# Side-chain swaps in a minibinder against an LRAT domain-containing protein

The surface this binder covered was made of a few strands, the loops around them and a neighboring helix, and it mixed hydrophobic patches with charged side chains. It belonged to an LRAT domain-containing protein from the fish group Percomorphaceae, and the sequence used may represent a single domain. All structures and binding outcomes here came from computational prediction, and none was measured in an experiment.

Target: MDLLGNWNSIFPQMTWRQIDQSVSTAEFGDLIEFAHPWSGLSLWGVYVGEGHVIHFGVGDENMTQRACRSLLQQIVPKSNGDRVLRKTRICTQRITEIKVSPGTRIRVNNNKHNLVPSPQERMINCCETFLHQEFKYDLMNFNSEHFATFVRYGNAACNQIPFKEKNGTHVDTTQTLQMIMQQRVETEI

Starting binder, 90 residues: NKEKKRKRQEFLVTFKYILWRYAEEIANMTEEELRELAKALVELFGLEITEEQKQALIQFVLEKLKEEAENYESGEGVPVTQEEIDDILN

In the starting model, the binder's first helix ran from the target's Phe163, Met140 and Leu139, across its Leu41 and Leu43, to its Asp60 and Lys99. The second helix lay against the target's Leu71, Leu72 and Pro77, and the third reached its Pro102. Each mutant was compared with the template, meaning the best design up to that point. Swaps always refer to binder positions.

## 1. F45M

With F45M, predicted binding was essentially unchanged, and the starting design remained the template. Phe45, in the second helix, had no steady partner, whereas the more flexible methionine reached the target's Val76. Elsewhere, hydrophobic contacts were reshuffled, and the binder lost Arg21's salt bridge to target Asp60 and Tyr22's hydrogen bond to target Gln74. Gains and losses may have canceled.

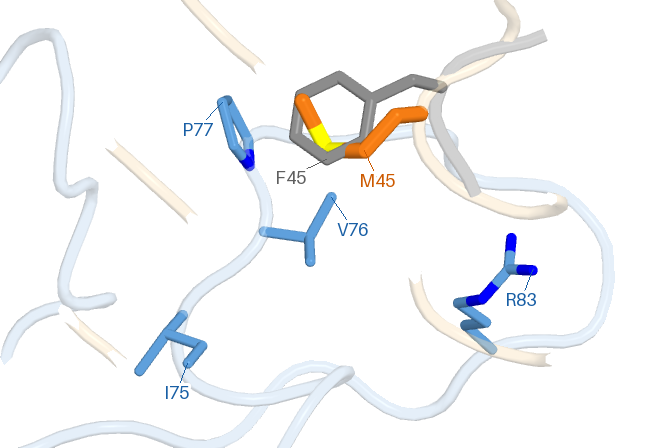
F45M near target Ile75, Val76, Pro77 and Arg83, with the old side chain gray, the new one orange and target residues blue. The close-ups each come from a single predicted structure, whose polar contacts are dashed; the discussion ignores those that don't recur across predictions.

## 2. K7L, L37M and G46Q

The mutant carrying K7L, L37M and G46Q ranked level with the template and was set aside. Leu37 had rested on the target's Leu71 and Leu72, and methionine kept only Leu72. Positions 7 and 46, previously without steady contacts, now grazed target Arg83 and Gly81 respectively, probably too lightly to matter.

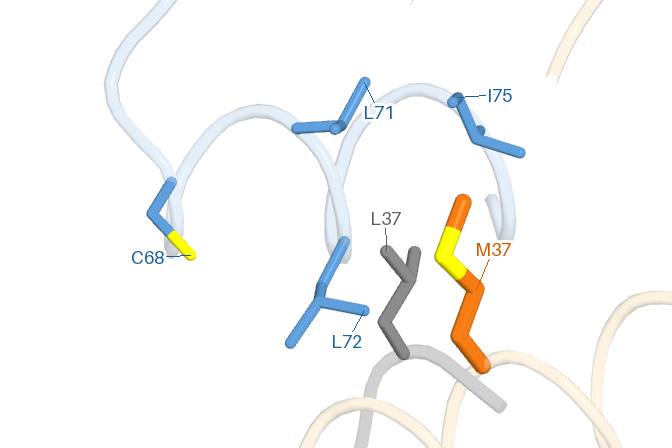
L37M beside target Cys68, Leu71, Leu72 and Ile75.

## 3. L41I and F45M

Pairing L41I with F45M made no appreciable difference to predicted binding, so neither was kept. The binder's Leu41 had brushed target Leu72 and Ile75, and the branched isoleucine brushed only Ile75. Met45 leaned on target Arg83 this time, and its change of partner suggested that it had no well-defined pocket.

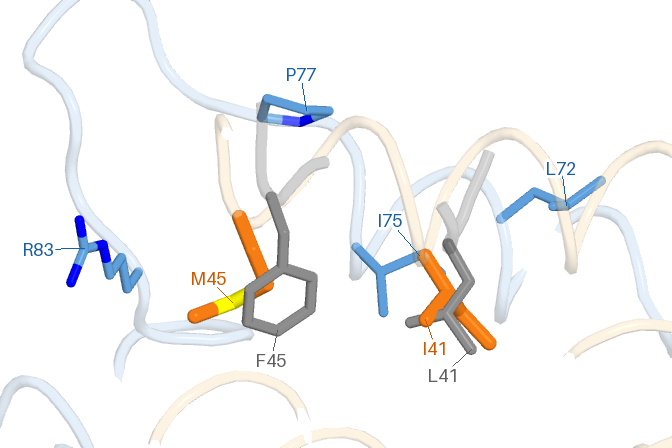
F45M and L41I with target Leu72, Ile75, Pro77 and Arg83.

## 4. E10K, Y17R and L44I

Together, E10K, Y17R and L44I were predicted to bind far worse and were discarded. In the template, Glu10 lay against target Met140 and Phe163, Tyr17 against Leu139, and Leu44 against Pro77. The mutant could not be placed reliably, leaving no new contacts to inspect. Putting a charged arginine where an aromatic ring had met a leucine was a plausible cause, but the other swaps could also have contributed.

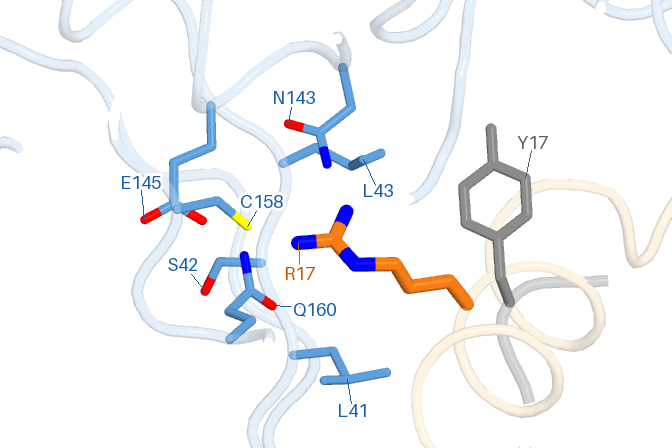
Y17R among target Leu41, Ser42, Leu43, Asn143, Glu145 and Gln160.

## 5. E10W and T14I

The combination of E10W and T14I ranked far worse, and the template stood. Glu10 had sat against the target's Met140 and Phe163, while Thr14 just reached its Ile75, Leu139 and Met140. More hydrophobic side chains might have seemed suited to these neighbors, yet no dependable binding mode emerged. The added bulk may have kept the first helix from seating.

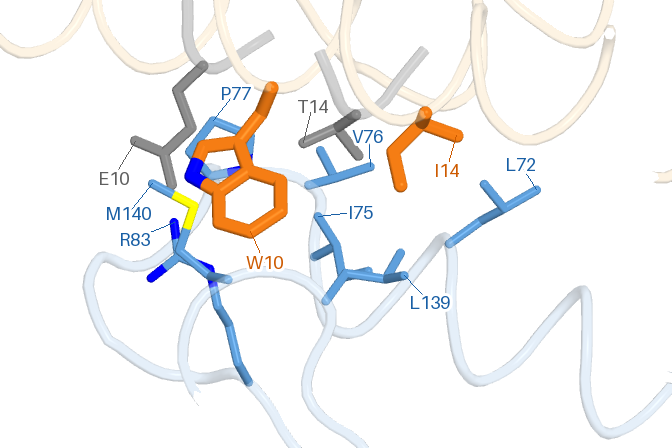
E10W and T14I near target Ile75, Val76, Pro77, Leu139 and Met140.

## 6. Q9H and R21K

Q9H with R21K gave a much poorer predicted binder, which was dropped. Gln9 had touched target Phe163, and Arg21 had both a salt bridge to target Asp60 and a hydrogen bond to the backbone of Val58. Lysine retains the charge but lacks arginine's reach and its broad hydrogen-bonding group. That may have mattered in this template, although the mutant's position was uncertain and the histidine could not be ruled out.

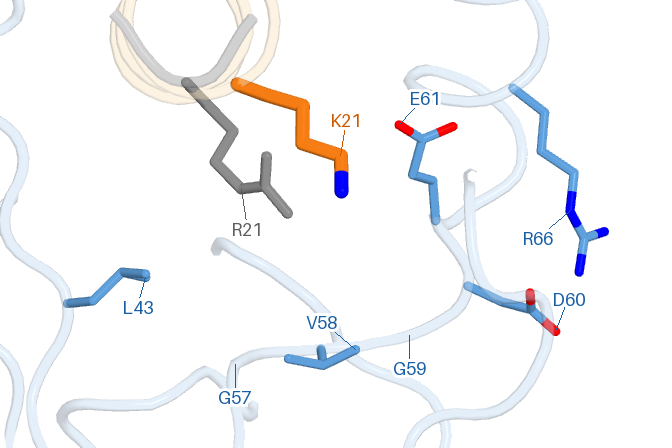
R21K beside target Leu43, Gly57, Val58, Asp60 and Glu61.

## 7. E10Q, L37F and G77S

The swaps E10Q, L37F and G77S were jointly expected to hurt binding and were not retained. They altered the residue facing target Met140 and Phe163, enlarged the one facing Leu71 and Leu72, and replaced a loop glycine that skimmed target Trp38. Without a trustworthy model of the complex, the loss could not be traced. All three mutants that changed Glu10 had ranked lower, but each also carried other swaps.

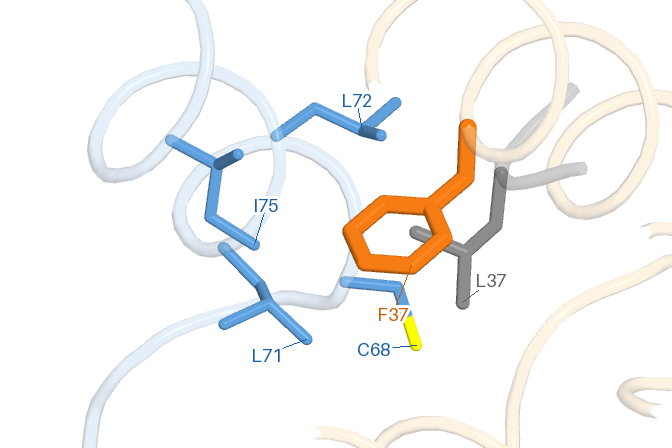
L37F facing target Cys68, Leu71, Leu72 and Ile75.

## 8. E43I and L44N

E43I plus L44N ranked about the same as the template, which stayed in place. Position 43 had no steady contact before or after. Leu44 had rested on target Pro77, whereas asparagine only grazed Leu72, Val76 and Pro77. The tolerance of a polar residue suggested that this hydrophobic contact contributed little.

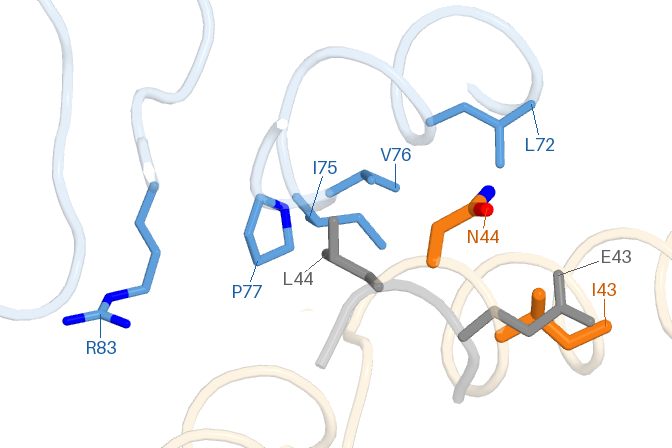
L44N and E43I near target Leu72, Ile75, Val76, Pro77 and Arg83.

## 9. W20M

W20M was predicted to bind better and became the new template. Trp20, in the first helix, had lain against the target's Phe34, His36, Leu41, Ser42 and Leu43 and hydrogen-bonded to its Ser101 and Thr104. Methionine gave up Phe34 and those hydrogen bonds but kept the rest.

The binder also shifted. Its Tyr17 gained target Tyr137, its Gln9 moved from Phe163 to Pro162, and its Lys16 lost a hydrogen bond to the Ser39 backbone. Binder Arg21 traded its salt bridge with Asp60 for one with Glu61 and reached the Gly57 backbone. A slimmer, flexible side chain probably let the helix settle more comfortably over the strands.

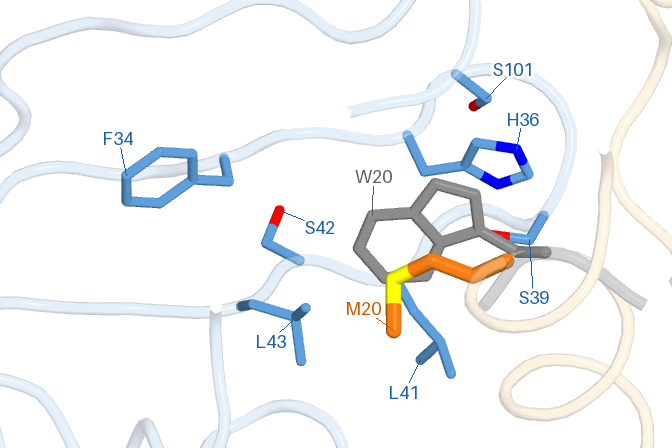
W20M against target Phe34, His36, Leu41, Ser42, Leu43 and Ser101.

## 10. R21N

On its own, R21N was predicted to destabilize the complex severely, so it was rejected. Arg21 had hydrogen-bonded to the backbone of target Gly57 and Val58 and paired with Glu61, despite the like charge of target Arg86 nearby. The mutant had no convincing placement. Short, polar asparagine presumably could neither preserve those links nor offer hydrophobic contact in exchange.

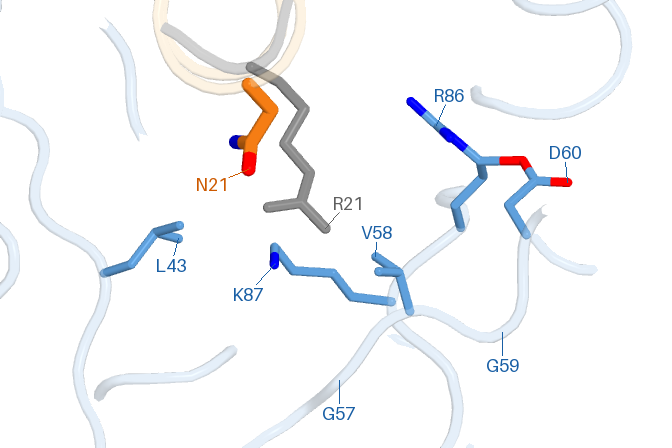
R21N near target Leu43, Gly57, Val58, Asp60 and Arg86.

## 11. V13F and R21L

The mutant with V13F and R21L was a better predicted binder and took over as the template. Val13 had touched target Leu139 and Met140. Phenylalanine left Leu139 but spread across Leu41, Met140, Gln160, Ile161 and Pro162, a largely nonpolar patch suited to an aromatic ring. Leu21 gave up arginine's polar links and lightly met target Leu43, Gly57, Tyr137 and Leu139, while binder Tyr17 gained target Leu41 and Leu43.

Arginine was therefore dispensable in this setting. Wider hydrophobic contact may have compensated for its loss, though the credit could not be divided between the swaps.

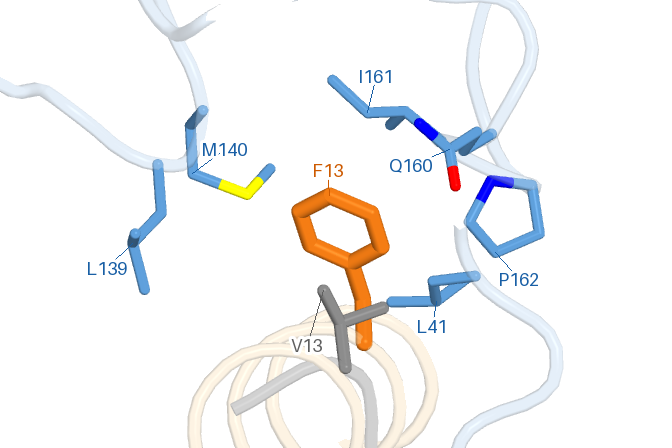
V13F among target Leu41, Leu139, Met140, Gln160, Ile161 and Pro162.

## 12. E3K

E3K left the ranking much as it was and was not adopted. Neither side chain at this position, near the start of the first helix, held a steady contact, which probably explained why reversing the charge mattered so little. Small gains elsewhere, such as binder Leu21 settling on target Leu43, brought no predicted benefit.

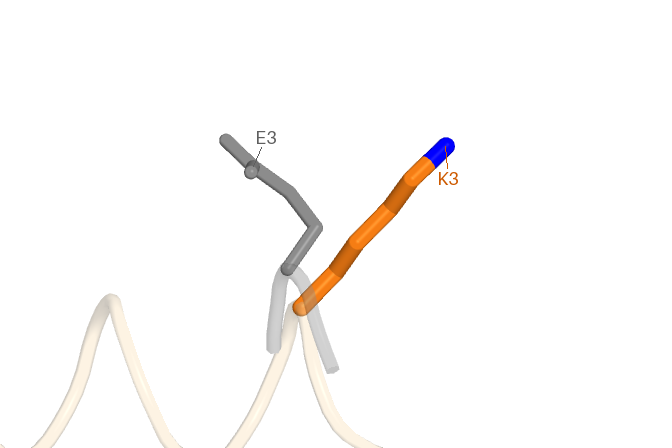
E3K, with no target residue close enough to be drawn.

## 13. L21M, E25L and E68L

Combining L21M, E25L and E68L was expected neither to help nor to hurt, and the template was unchanged. Met21 made firmer contact than leucine had, with target Leu85 and Tyr137. Glu25 had touched target Arg66 and hydrogen-bonded to its backbone, whereas Leu25 lay on Leu71. In the third helix, position 68 stayed against target Trp38. The new hydrophobic contacts may merely have offset the lost hydrogen bond.

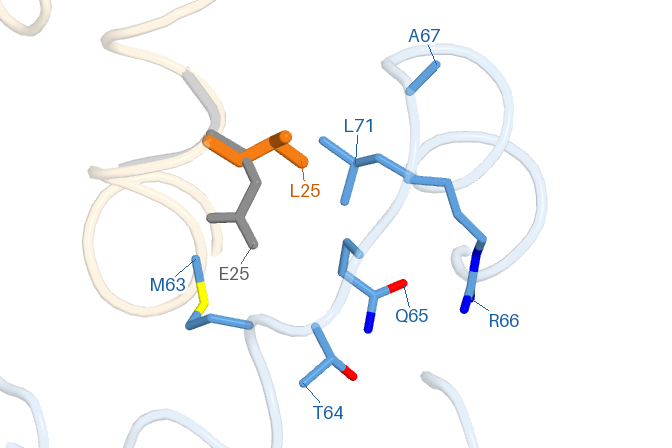
E25L beside target Met63, Gln65, Arg66 and Leu71.

## 14. F45M and Q59E

F45M with Q59E was predicted to bind about as well as the template and went no further. Methionine turned phenylalanine's faint touch on target Arg83 into fuller contact. Position 59, in the third helix, had no steady partner as either glutamine or glutamate.

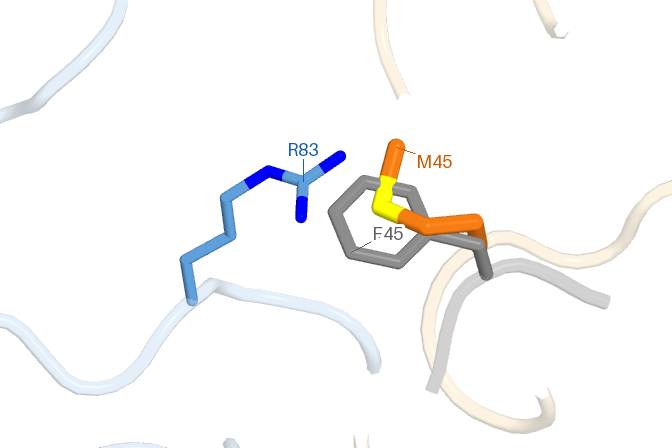
F45M next to target Arg83.

## 15. F45M

F45M alone ranked on a par with the template, so phenylalanine stayed. Methionine again lay against target Arg83, while binder Leu21 gained target Leu43 and binder Glu68 hydrogen-bonded to target Trp38. Across both templates on which it was tried, this swap added contact without improving the prediction.

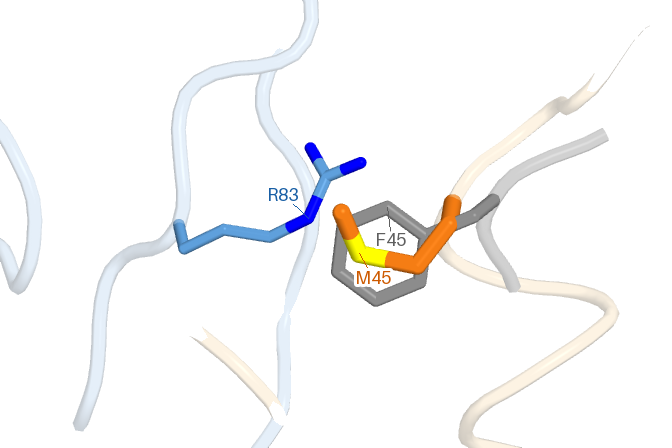
F45M alongside target Arg83.

## 16. E25S, L44E and E68R

E25S, L44E and E68R together were predicted to stabilize the complex and were carried forward. Ser25 left target Arg66, nestled against Met63 and hydrogen-bonded to the backbone of Glu61 and Met63. Nearby, binder Leu21 formed a backbone-to-backbone hydrogen bond with target Glu61, and binder Tyr22 came to rest on the same residue. The small serine may have allowed this loop to approach the helix.

Leu44 had only skimmed target Pro77 and Arg83, whereas Glu44 formed a salt bridge with Lys78. Arg68 kept the contact with target Trp38 and added hydrogen bonds to His36 and Ser101. Each swap gained a polar partner, but none was tested alone.

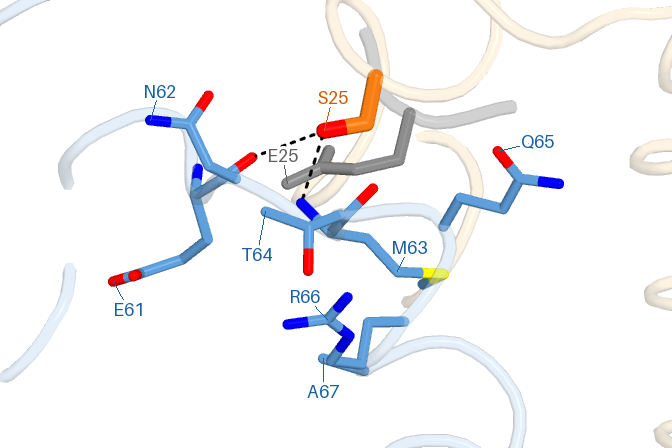
E25S beside target Glu61, Asn62, Met63 and Arg66.

## The resulting design

The best design carried V13F, W20M, R21L, E25S, L44E and E68R. It ranked far better than the start, and its interface was predicted with confidence.

Final binder: NKEKKRKRQEFLFTFKYILMLYAESIANMTEEELRELAKALVEEFGLEITEEQKQALIQFVLEKLKERAENYESGEGVPVTQEEIDDILN

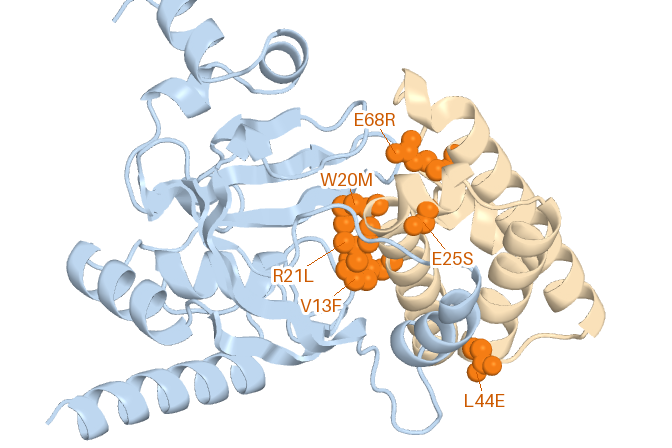
The final complex, with the target pale blue, the binder pale orange and side chains that differ from the start shown as orange spheres.

## What the predictions favored

The binder's first helix carried most of the modelled interface, with a largely hydrophobic center. Methionine was preferred to tryptophan at position 20, over target His36, Leu41 and Leu43, and this was the only gain isolated to one swap. Phenylalanine at 13, facing target Met140 and Ile161, was favored together with leucine at 21. Binder Tyr17 lay between them, against target Leu41, Leu43, Tyr137 and Leu139.

Around that center, the predictions favored a set of polar residues: a small hydrogen-bonding side chain at 25 for the target's Glu61 to Met63 loop, an acid at 44 for its Lys78, and arginine at 68 for its His36 and Ser101.

The clearest thing to avoid was asparagine in place of Arg21. Lysine at 21, arginine at 17 and replacements of Glu10 also called for caution, though they ranked poorly only in combinations. Swaps at 3, 43, 45 and 59 offered no predicted gain.